# Antibody Fv mutations against a bacterial DUF6165 family protein

Target, a bacterial DUF6165 family protein (possibly one domain of it): MTDTILVPVSAGELIDKITILNIKQAQIADDAKLANIRYELAELEKVRARLIDSVGDAYAQIPALEQELTDVNLKLWNAEDAIRDLERDGNFGSAFVDVARSIYRLNDGRASAKRKINLALGSSIVEEKGYAQY

Starting Fv, with heavy (H:) and light (L:) chains each numbered sequentially: VH: EVHLQQSGPELVKPGASVKMSCKTSGYSFDFLIMHWMKQSHGKSLEWIGGILTYNGYATYNQKFKVRATLTVGRSSSTAYMDLRSLTSEDSAVYYCVRWFSQDPSGRSVWGAGTTVTVSS VL: DIVLTQSPGSLTVSLGQRATISCRASESVIFDGENFLHWYQQKPGQSPKLLIYRASNLYFGIPARFNGSGSGTDFALTINPVEADDVATYFCQQDAGASKTFGGGTKLEIK

Structure prediction before any mutation:
């Protein structure tokens, strides 16, 4: 276990990372990459299990919030995919602009969902964002 | 698993129009670019165009722009292609395709194809 | 549009022999330092299946007897040794530009 470094993260960050790994696991066909994804997911699920044990009944709020975060991250995954397709096509018209604008709005939604998780579980670690209000 | 289900075969007369469908299941339909391909019997594939499911914005191969129309039904997770003023040269298999651009392997998912036969 | 020219149009080989298919692009298919040229196999009644991505990378589940090479505008697919299951039409495809285009195809047959 010489490669494992323990970093304190918020509950929202943990759940966010789990949702992203689940999306990657469903979308990626490469066996070597899938093995790495499954390994990391298994490790983070152990961390989640300890979190559940620690917060008890407060965790009952989390499945709905995790689903909200999953929905946003899936839209982000698709939008990032679409914008790369448009970039390669040289298509910088209204489709590109609409997708680009949607990406930063979706990231605001992602940040909001993570914050809700942190507040529901009373996390003492606060993730600071540098995004301007708009 | 992502699956693209295409509508069944069409037999039409010259001058008619056809509307074919491509339903996405096993994956979110939001923010996809759905591509359409034409393959005449024994020939190569031609890109017809692509449509962004988020807002219905479509980009077309100039060859098809006058006669093809791409649309989406977001509530049904379905992409559509209308092809107008058909001739015998439009007899082909038409595929919907999704490419996963973030996957460096160039992964794509193809529908089984819709066979269009234009007969006199 | 980037035009892909494949040769030959058809190819007949004996089992166990080498088959080589070439693909030439009308302009470079390099985007962001990578060759966006791919190879597909299509059997009758089926949609195309990816064999080789980014010129030389073997797609998941594809046997090592398939090999892709080349860069920029000149590419080749080599099948060695050819097996009975390889009877199909092979296409190169690019997605470096505004349109996705395919080569004209090469029909592989066995003597």
């Amino acid at each position: 276990m010489t490669d494992t470094i323990l970093v304190p993260v918020s509950a929202g960050e943990l759940i966010d990372k789990i949702t992203i790994l689940n999306i990657k696991q469903a979308q990626i066909a490469d066996d070597a990459k899938l093995a790495n994804i499954r390994y990391e997911l298994a490790e983070l699920e152990k961390v989640r299990a300890r979190l559940i044990d620690s917060v008890g009944d407060a965790y009952a709020q989390i499945p709905a919030l995790e689903q909200e975060l999953t929905d946003v991250n899936l839209k982000l995954w698709n939008a990032e995919d679409a914008i790369r397709d448009l970039e390669r096509d040289g298509n910088f018209g209204s489709a590109f602009v609409d997708v680009a604008r949607s990406i930063y709005r979706l990231n605001d939604g992602r940040a909001s969902a993570k914050r809700k998780i942190n507040l529901a579980l009373g996390s003492s670690i606060v993730e600071e964002k540098g995004y301007a209000q708009y | 698993e992502v699956h693209l289900q295409q509508s069944g075969p069409e037999l039409v007369k010259p001058g008619a129009s056809v509307k074919m469908s491509c339903k996405t299941s096993g994956y979110s339909f939001d923010f996809l670019i759905m591509h359409w391909m034409k393959q005449s019997h024994g020939k190569s594939l031609e890109w017809i165009g692509g449509i962004l499911t988020y807002n219905g914005y479509a980009t077309y191969n100039q060859k098809f722009k006058v006669r093809a129309t791409l649309t989406v039904g977001r509530s049904s997770s379905t992409a559509y292609m209308d092809l107008r003023s058909l001739t015998s040269e439009d007899s082909a298999v038409y595929y919907c395709v999704r490419w996963f651009s973030q996957d460096p392997s160039g992964r794509s998912v193809w529908g089984a194809g819709t066979t269009v036969t234009v007969s006199s | 549009d980037i035009v892909l020219t494949q040769s030959p149009g058809s190819l007949t080989v004996s089992l166990g022999q080498r088959a080589t298919i070439s693909c030439r692009a009308s302009e470079s298919v390099i985007f962001d330092g990578e060759n966006f040229l791919h190879w597909y196999q299509q059997k009758p009644g089926q949609s195309p299946k990816l064999l080789i991505y980014r010129a030389s990378n073997l797609y998941f589940g594809i046997p090592a007897r398939f090999n892709g090479s080349g860069s920029g505008t000149d590419f080749a697919l080599t099948i060695n040794p050819v097996e009975a299951d390889d009877v199909a039409t092979y296409f190169c495809q690019q997605d470096a530009g505004a349109s996705k285009t395919f080569g004209g195809g090469t029909k592989l047959e066995i003597k």

All structures and binding effects described here are computed estimates that await experimental confirmation.

## Step 1: L:F36V

L:F36V replaces an aromatic ring in CDR-L1 with a small branched side chain. The starting design has no reliably modelled binding mode, so L:F36 has no assignable contacts. For target binding, the mutation is predicted to be detrimental. The variant's placement is also uncertain, leaving the loss unexplained, and L:F36 stays.

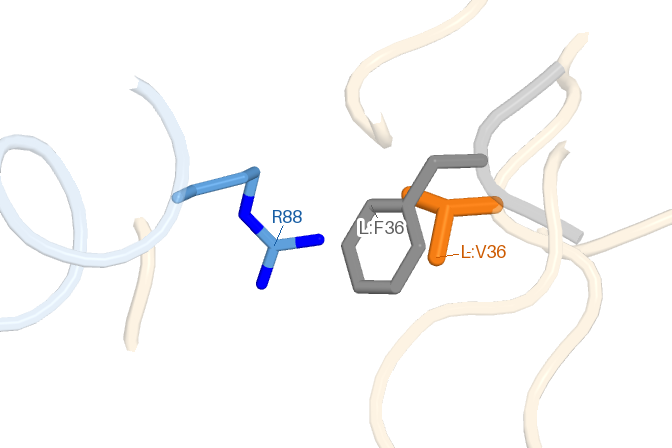
Close-up of L:F36V with target R88, showing the old side chain in gray, the new one in orange and target residues in blue. Throughout, dashed lines are the polar contacts of just the one model drawn; some don't hold up in repeat predictions, and the text doesn't count them.

## Step 2: H:L32N and H:I33P

These mutations replace adjacent CDR-H1 hydrophobes, whose partners are undefined, with an amide and a proline. The variant looks like a worse binder than the working design in the prediction. Its orientation remains unresolved. Lost hydrophobic surface or a constrained backbone could be responsible, and neither mutation is kept.

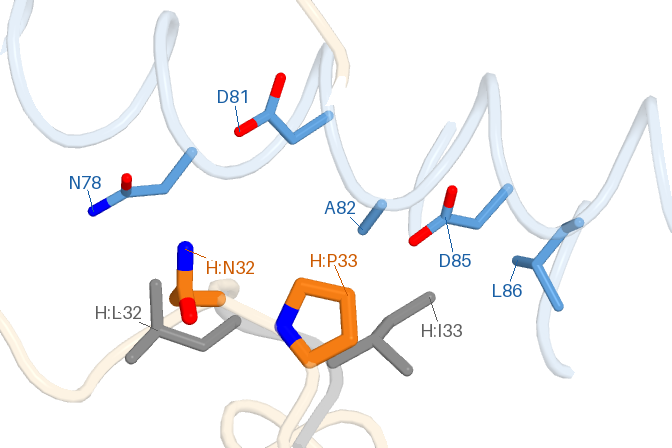
H:L32N and H:I33P with target N78, D81, A82, D85 and L86.

## Step 3: H:F31N and H:L32I

In the same loop, again without known contacts, a phenylalanine becomes polar and a leucine becomes its β-branched isomer. For this pair, predicted binding is lower. No dependable complex emerges to separate the two effects, and both are discarded.

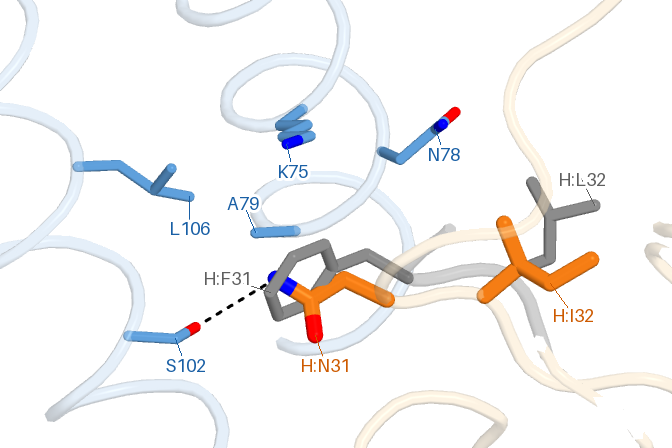
H:F31N and H:L32I with target K75, N78, A79, S102 and L106.

## Step 4: H:Y27F and L:A96L

H:Y27F removes a hydroxyl from CDR-H1, and L:A96L enlarges a CDR-L3 side chain. Neither original residue can be placed against the target. With both included, the binder is expected to track the working design closely. The interface is still undefined, so this says little about either position, and the pair is not retained.

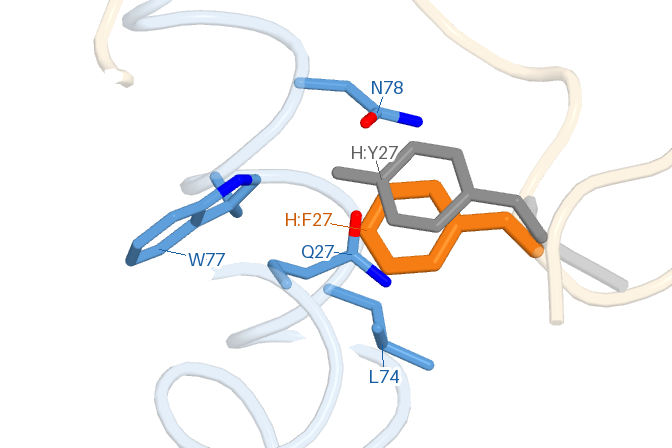
H:Y27F with target Q27, L74, W77 and N78.

## Step 5: H:I33V

This mutation trims one carbon from H:I33, whose contacts are still undetermined. All told, the variant is predicted to bind more weakly. No trustworthy structure is available to explain why, and the starting sequence remains the working design.

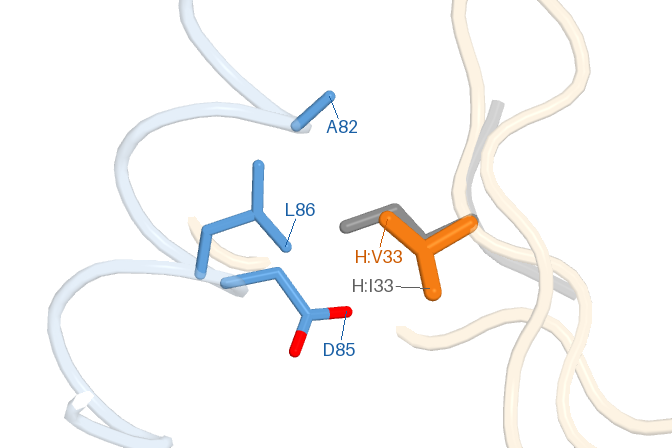
H:I33V with target A82, D85 and L86.

## Step 6: H:N55R

H:N55R exchanges a short CDR-H2 amide, with no established partner, for a long cationic side chain. Swapped into the working design, it greatly boosts predicted binding. The complex now has a defined arrangement, in which H:R55 forms a salt bridge with target D98. A side chain able to reach this helical aspartate plausibly helps anchor the Fv. The mutation is carried forward.

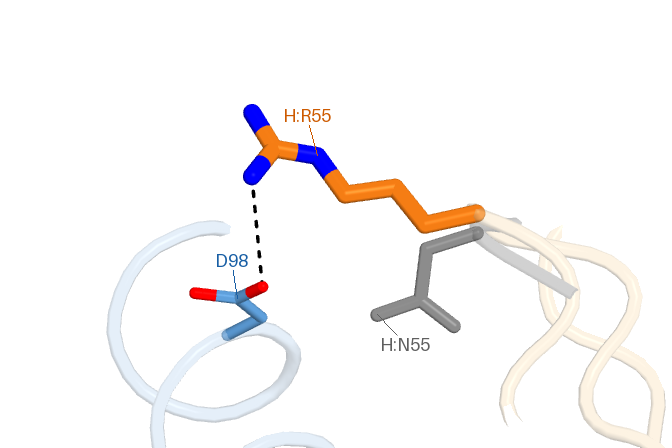
H:N55R with target D98.

## Step 7: H:I33S and H:F100P

H:I33 rests against target A82 and L86, while H:F100 in CDR-H3 only grazes target Q27 and D81. As far as computed binding goes, replacing them with serine and proline is neutral. H:S33 just brushes target A82 and D85, and H:P100 brushes D81. Elsewhere, H:R98 gains a hydrogen bond to target Q27, and H:Q102 and H:D103 settle against target W77 and I28, respectively. These gains may offset the lost packing. Neither mutation is adopted.

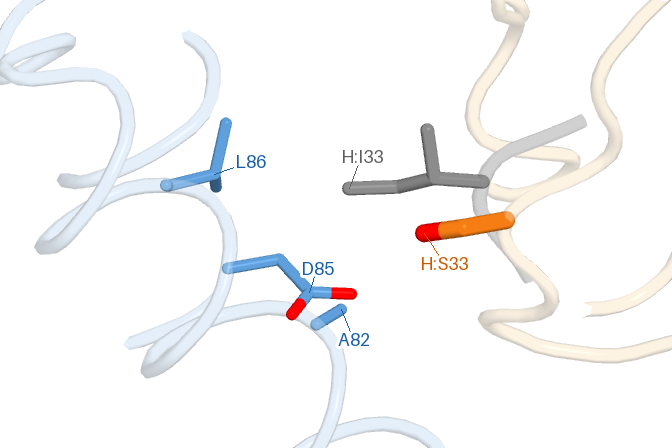
H:I33S with target A82, D85 and L86.

## Step 8: H:D30W and H:I33F

Aromatic rings replace H:D30, which contacts target K75 and hydrogen-bonds to N78 through its backbone, and H:I33, which lies on target A82 and L86. The modelled variant looks like neither a better nor a worse binder. H:W30 keeps the aspartate's contacts, and H:F33 lies on target D85 and L86. H:Q102 loses its packing on target E80 and its hydrogen bond to the W77 backbone. The extra bulk appears tolerated without net benefit, and the working design is unchanged.

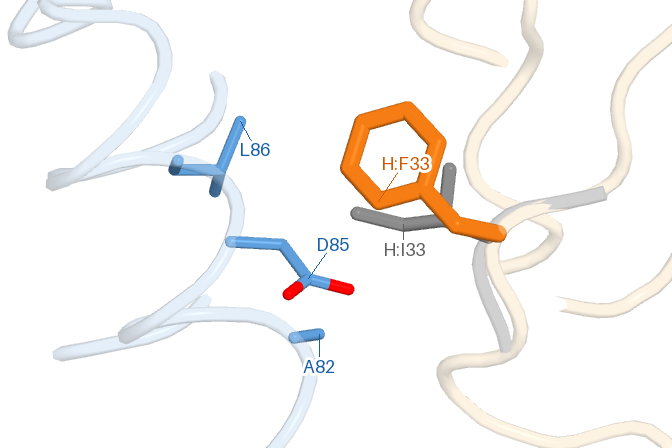
H:I33F with target A82, D85 and L86.

## Step 9: H:F100W and H:Q102L

Both mutations fall in CDR-H3. H:F100 makes marginal contact with target Q27 and D81. H:Q102 lies against target E80 and D81, hydrogen-bonds to the W77 backbone, and bonds to D81 through its own backbone. For this pair, predicted binding is higher.

H:W100 packs against target Q27, W77 and D81. H:L102 gives up the hydrogen bond to target W77 but keeps the one to D81, and covers W77, E80, D81 and R84. H:R107 and L:F60 gain contact with target A29 and L34, respectively, while H:Y27 loses a hydrogen bond to target Q27. The larger ring and the leucine probably cover this helix better, including the nonpolar stems of its charged residues, although their contributions cannot be separated. Both join the working design.

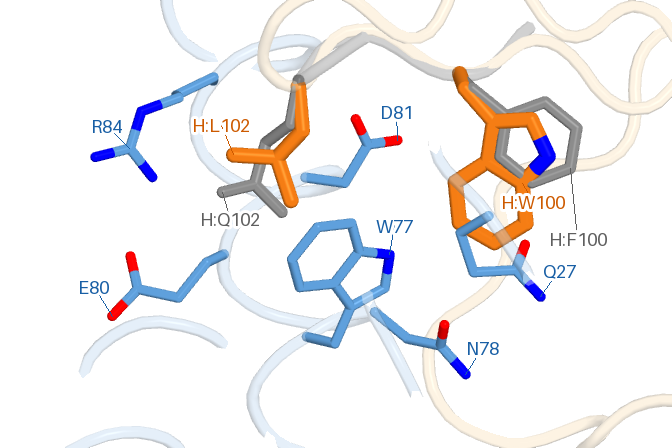
H:F100W and H:Q102L with target Q27, W77, N78, E80, D81 and R84.

## Step 10: H:R55Y and H:Y57D

In CDR-H2, H:R55 packs and forms a salt bridge with target D98. H:Y57 lies across target S94, A95 and D98 and hydrogen-bonds to D98. With both mutations included, the binder is expected to underperform the working design.

H:Y55 still contacts target D98 and hydrogen-bonds to S102. H:D57 bonds to target S94 but brings a negative charge close to D98. Despite new contacts from H:L52 and H:T59, H:Y54 loses target D98 and S102, and H:D30 loses K75. Charge repulsion or the missing salt bridge could account for the decline, and the pair is dropped.

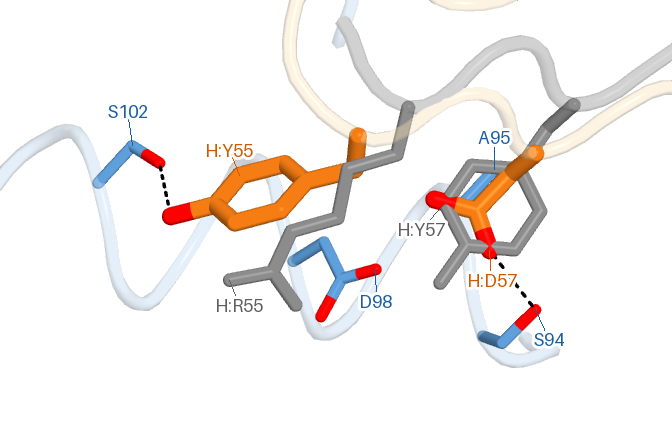
H:R55Y and H:Y57D with target S94, A95, D98 and S102.

## Step 11: H:F31P and L:Y53F

H:F31 nestles among target K75, N78, A79, S102 and L106, whereas the framework residue L:Y53 only skims target D30. Overall, the doubly mutated variant is predicted to bind far more weakly. H:P31 retains only target N78 and A79, and L:F53 makes no persistent contact. H:L52 gains target A95, but H:D30 loses K75 and N78, and H:L32 also loses N78. Removing the ring and disturbing CDR-H1 is the likelier cause, though neither mutation is tested alone. Both are set aside.

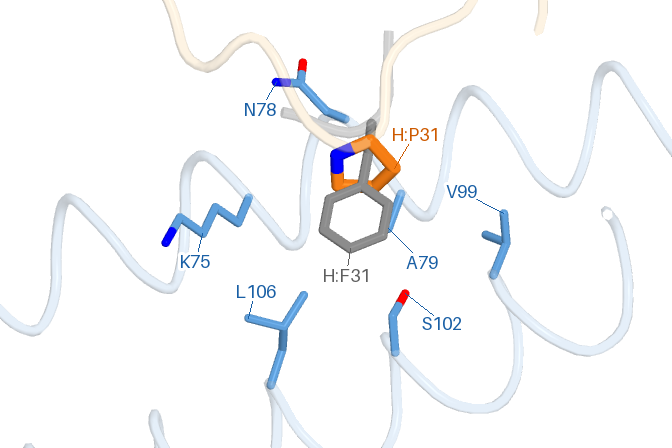
H:F31P with target K75, N78, A79, V99, S102 and L106.

## Step 12: H:S28M and H:Y54H

H:S28 in CDR-H1 touches target L74, while H:Y54 in CDR-H2 rests on target D98 and hydrogen-bonds to S102. Introduced into the working design, the two mutations improve predicted binding. H:M28 extends over target D71, L74 and K75, and its backbone hydrogen-bonds to N78. H:D30 gains a salt bridge with target K75. Meanwhile, H:H54 makes only faint contact with target D98 and S102, and L:F60 leaves L34. The contacts suggest that the long, flexible methionine supplies the gain, but it is not isolated. Both mutations are carried forward.

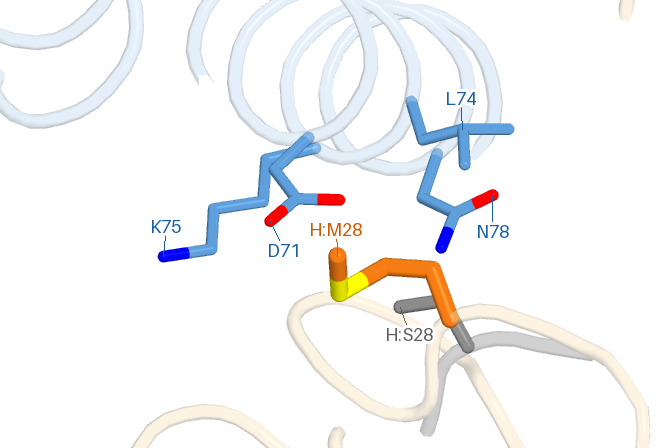
H:S28M with target D71, L74, K75 and N78.

## Step 13: H:R55Y and H:Y57D

This pair now enters the updated working design, where H:R55 forms a salt bridge with target D98 and H:Y57 covers S94, A95 and D98, hydrogen-bonding to the last. The predicted effect on binding is detrimental. H:Y55 again engages target D98 and S102, while H:D57 bonds to S94 and sits near the like-charged D98. H:I33 gains target L86, but H:D30 loses K75 and H:R107 loses packing on Q27. The same electrostatic penalty may apply, and neither mutation is kept.

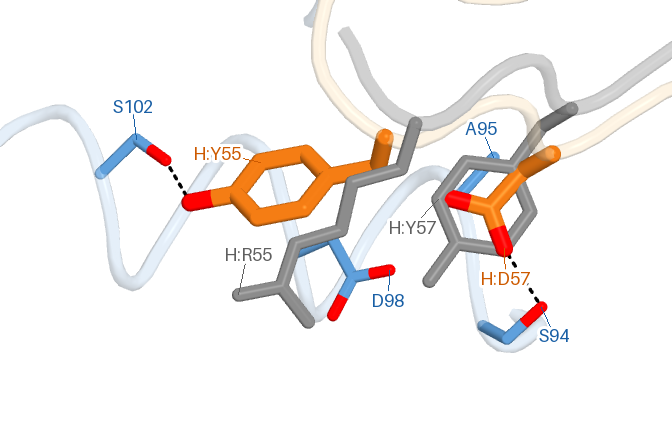
H:R55Y and H:Y57D with target S94, A95, D98 and S102.

## Step 14: H:R55Y

Here only H:R55, the salt-bridge partner of target D98, is replaced. The variant is predicted to bind neither better nor worse than the working design. H:Y55 packs against target D98 and hydrogen-bonds to its backbone and to S102, apparently compensating for the lost charge pair. This implicates H:Y57D in the decline at step 13, and probably at step 10. H:R55 stays.

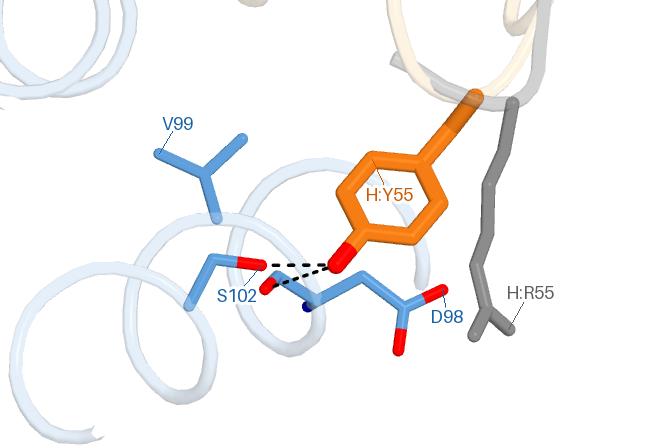
H:R55Y with target D98, V99 and S102.

## Final design

The best design carries H:S28M, H:Y54H, H:N55R, H:F100W and H:Q102L, with the light chain unchanged. It has a confidently modelled interface and is predicted to bind far better than the start.

Final sequence: VH: EVHLQQSGPELVKPGASVKMSCKTSGYMFDFLIMHWMKQSHGKSLEWIGGILTHRGYATYNQKFKVRATLTVGRSSSTAYMDLRSLTSEDSAVYYCVRWWSLDPSGRSVWGAGTTVTVSS VL: DIVLTQSPGSLTVSLGQRATISCRASESVIFDGENFLHWYQQKPGQSPKLLIYRASNLYFGIPARFNGSGSGTDFALTINPVEADDVATYFCQQDAGASKTFGGGTKLEIK

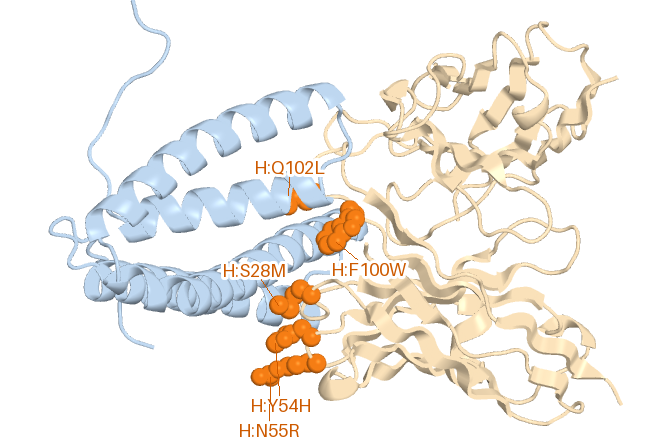
The final complex, with the target in pale blue, the binder in pale orange and side chains that differ from the start as orange spheres.

## What the predictions favor

Along the target helix from D71 to R88, the predictions favor broad packing supported by hydrogen bonds. In CDR-H1, this means a long nonpolar side chain at H:28, an aromatic ring at H:31, and bonds from H:Y27 and the loop backbone to target N78. In CDR-H3, it means the combination of H:W100 and H:L102 around target W77, D81 and R84. Near target D98, the models prefer a large hydrogen-bonding residue at H:55, either arginine or tyrosine, alongside tyrosine at H:57.

Other modelled contacts complete the interface, though most are untested by mutation. H:D103 pairs with target K33, and H:S105 and H:R107 bond to the target backbone from A26 to A29. L:F31 and L:F36 pack against target R88, while L:D95 and L:K100 form salt bridges with target R88 and D89, respectively.

The predictions argue against an acidic residue at H:57 beside target D98 and against valine at L:36. Less certainly, they disfavor replacing the H:F31 ring or introducing proline into CDR-H1. H:33 is ambiguous: valine lowers predicted binding in the starting design, whereas serine and phenylalanine are later tolerated alongside other mutations.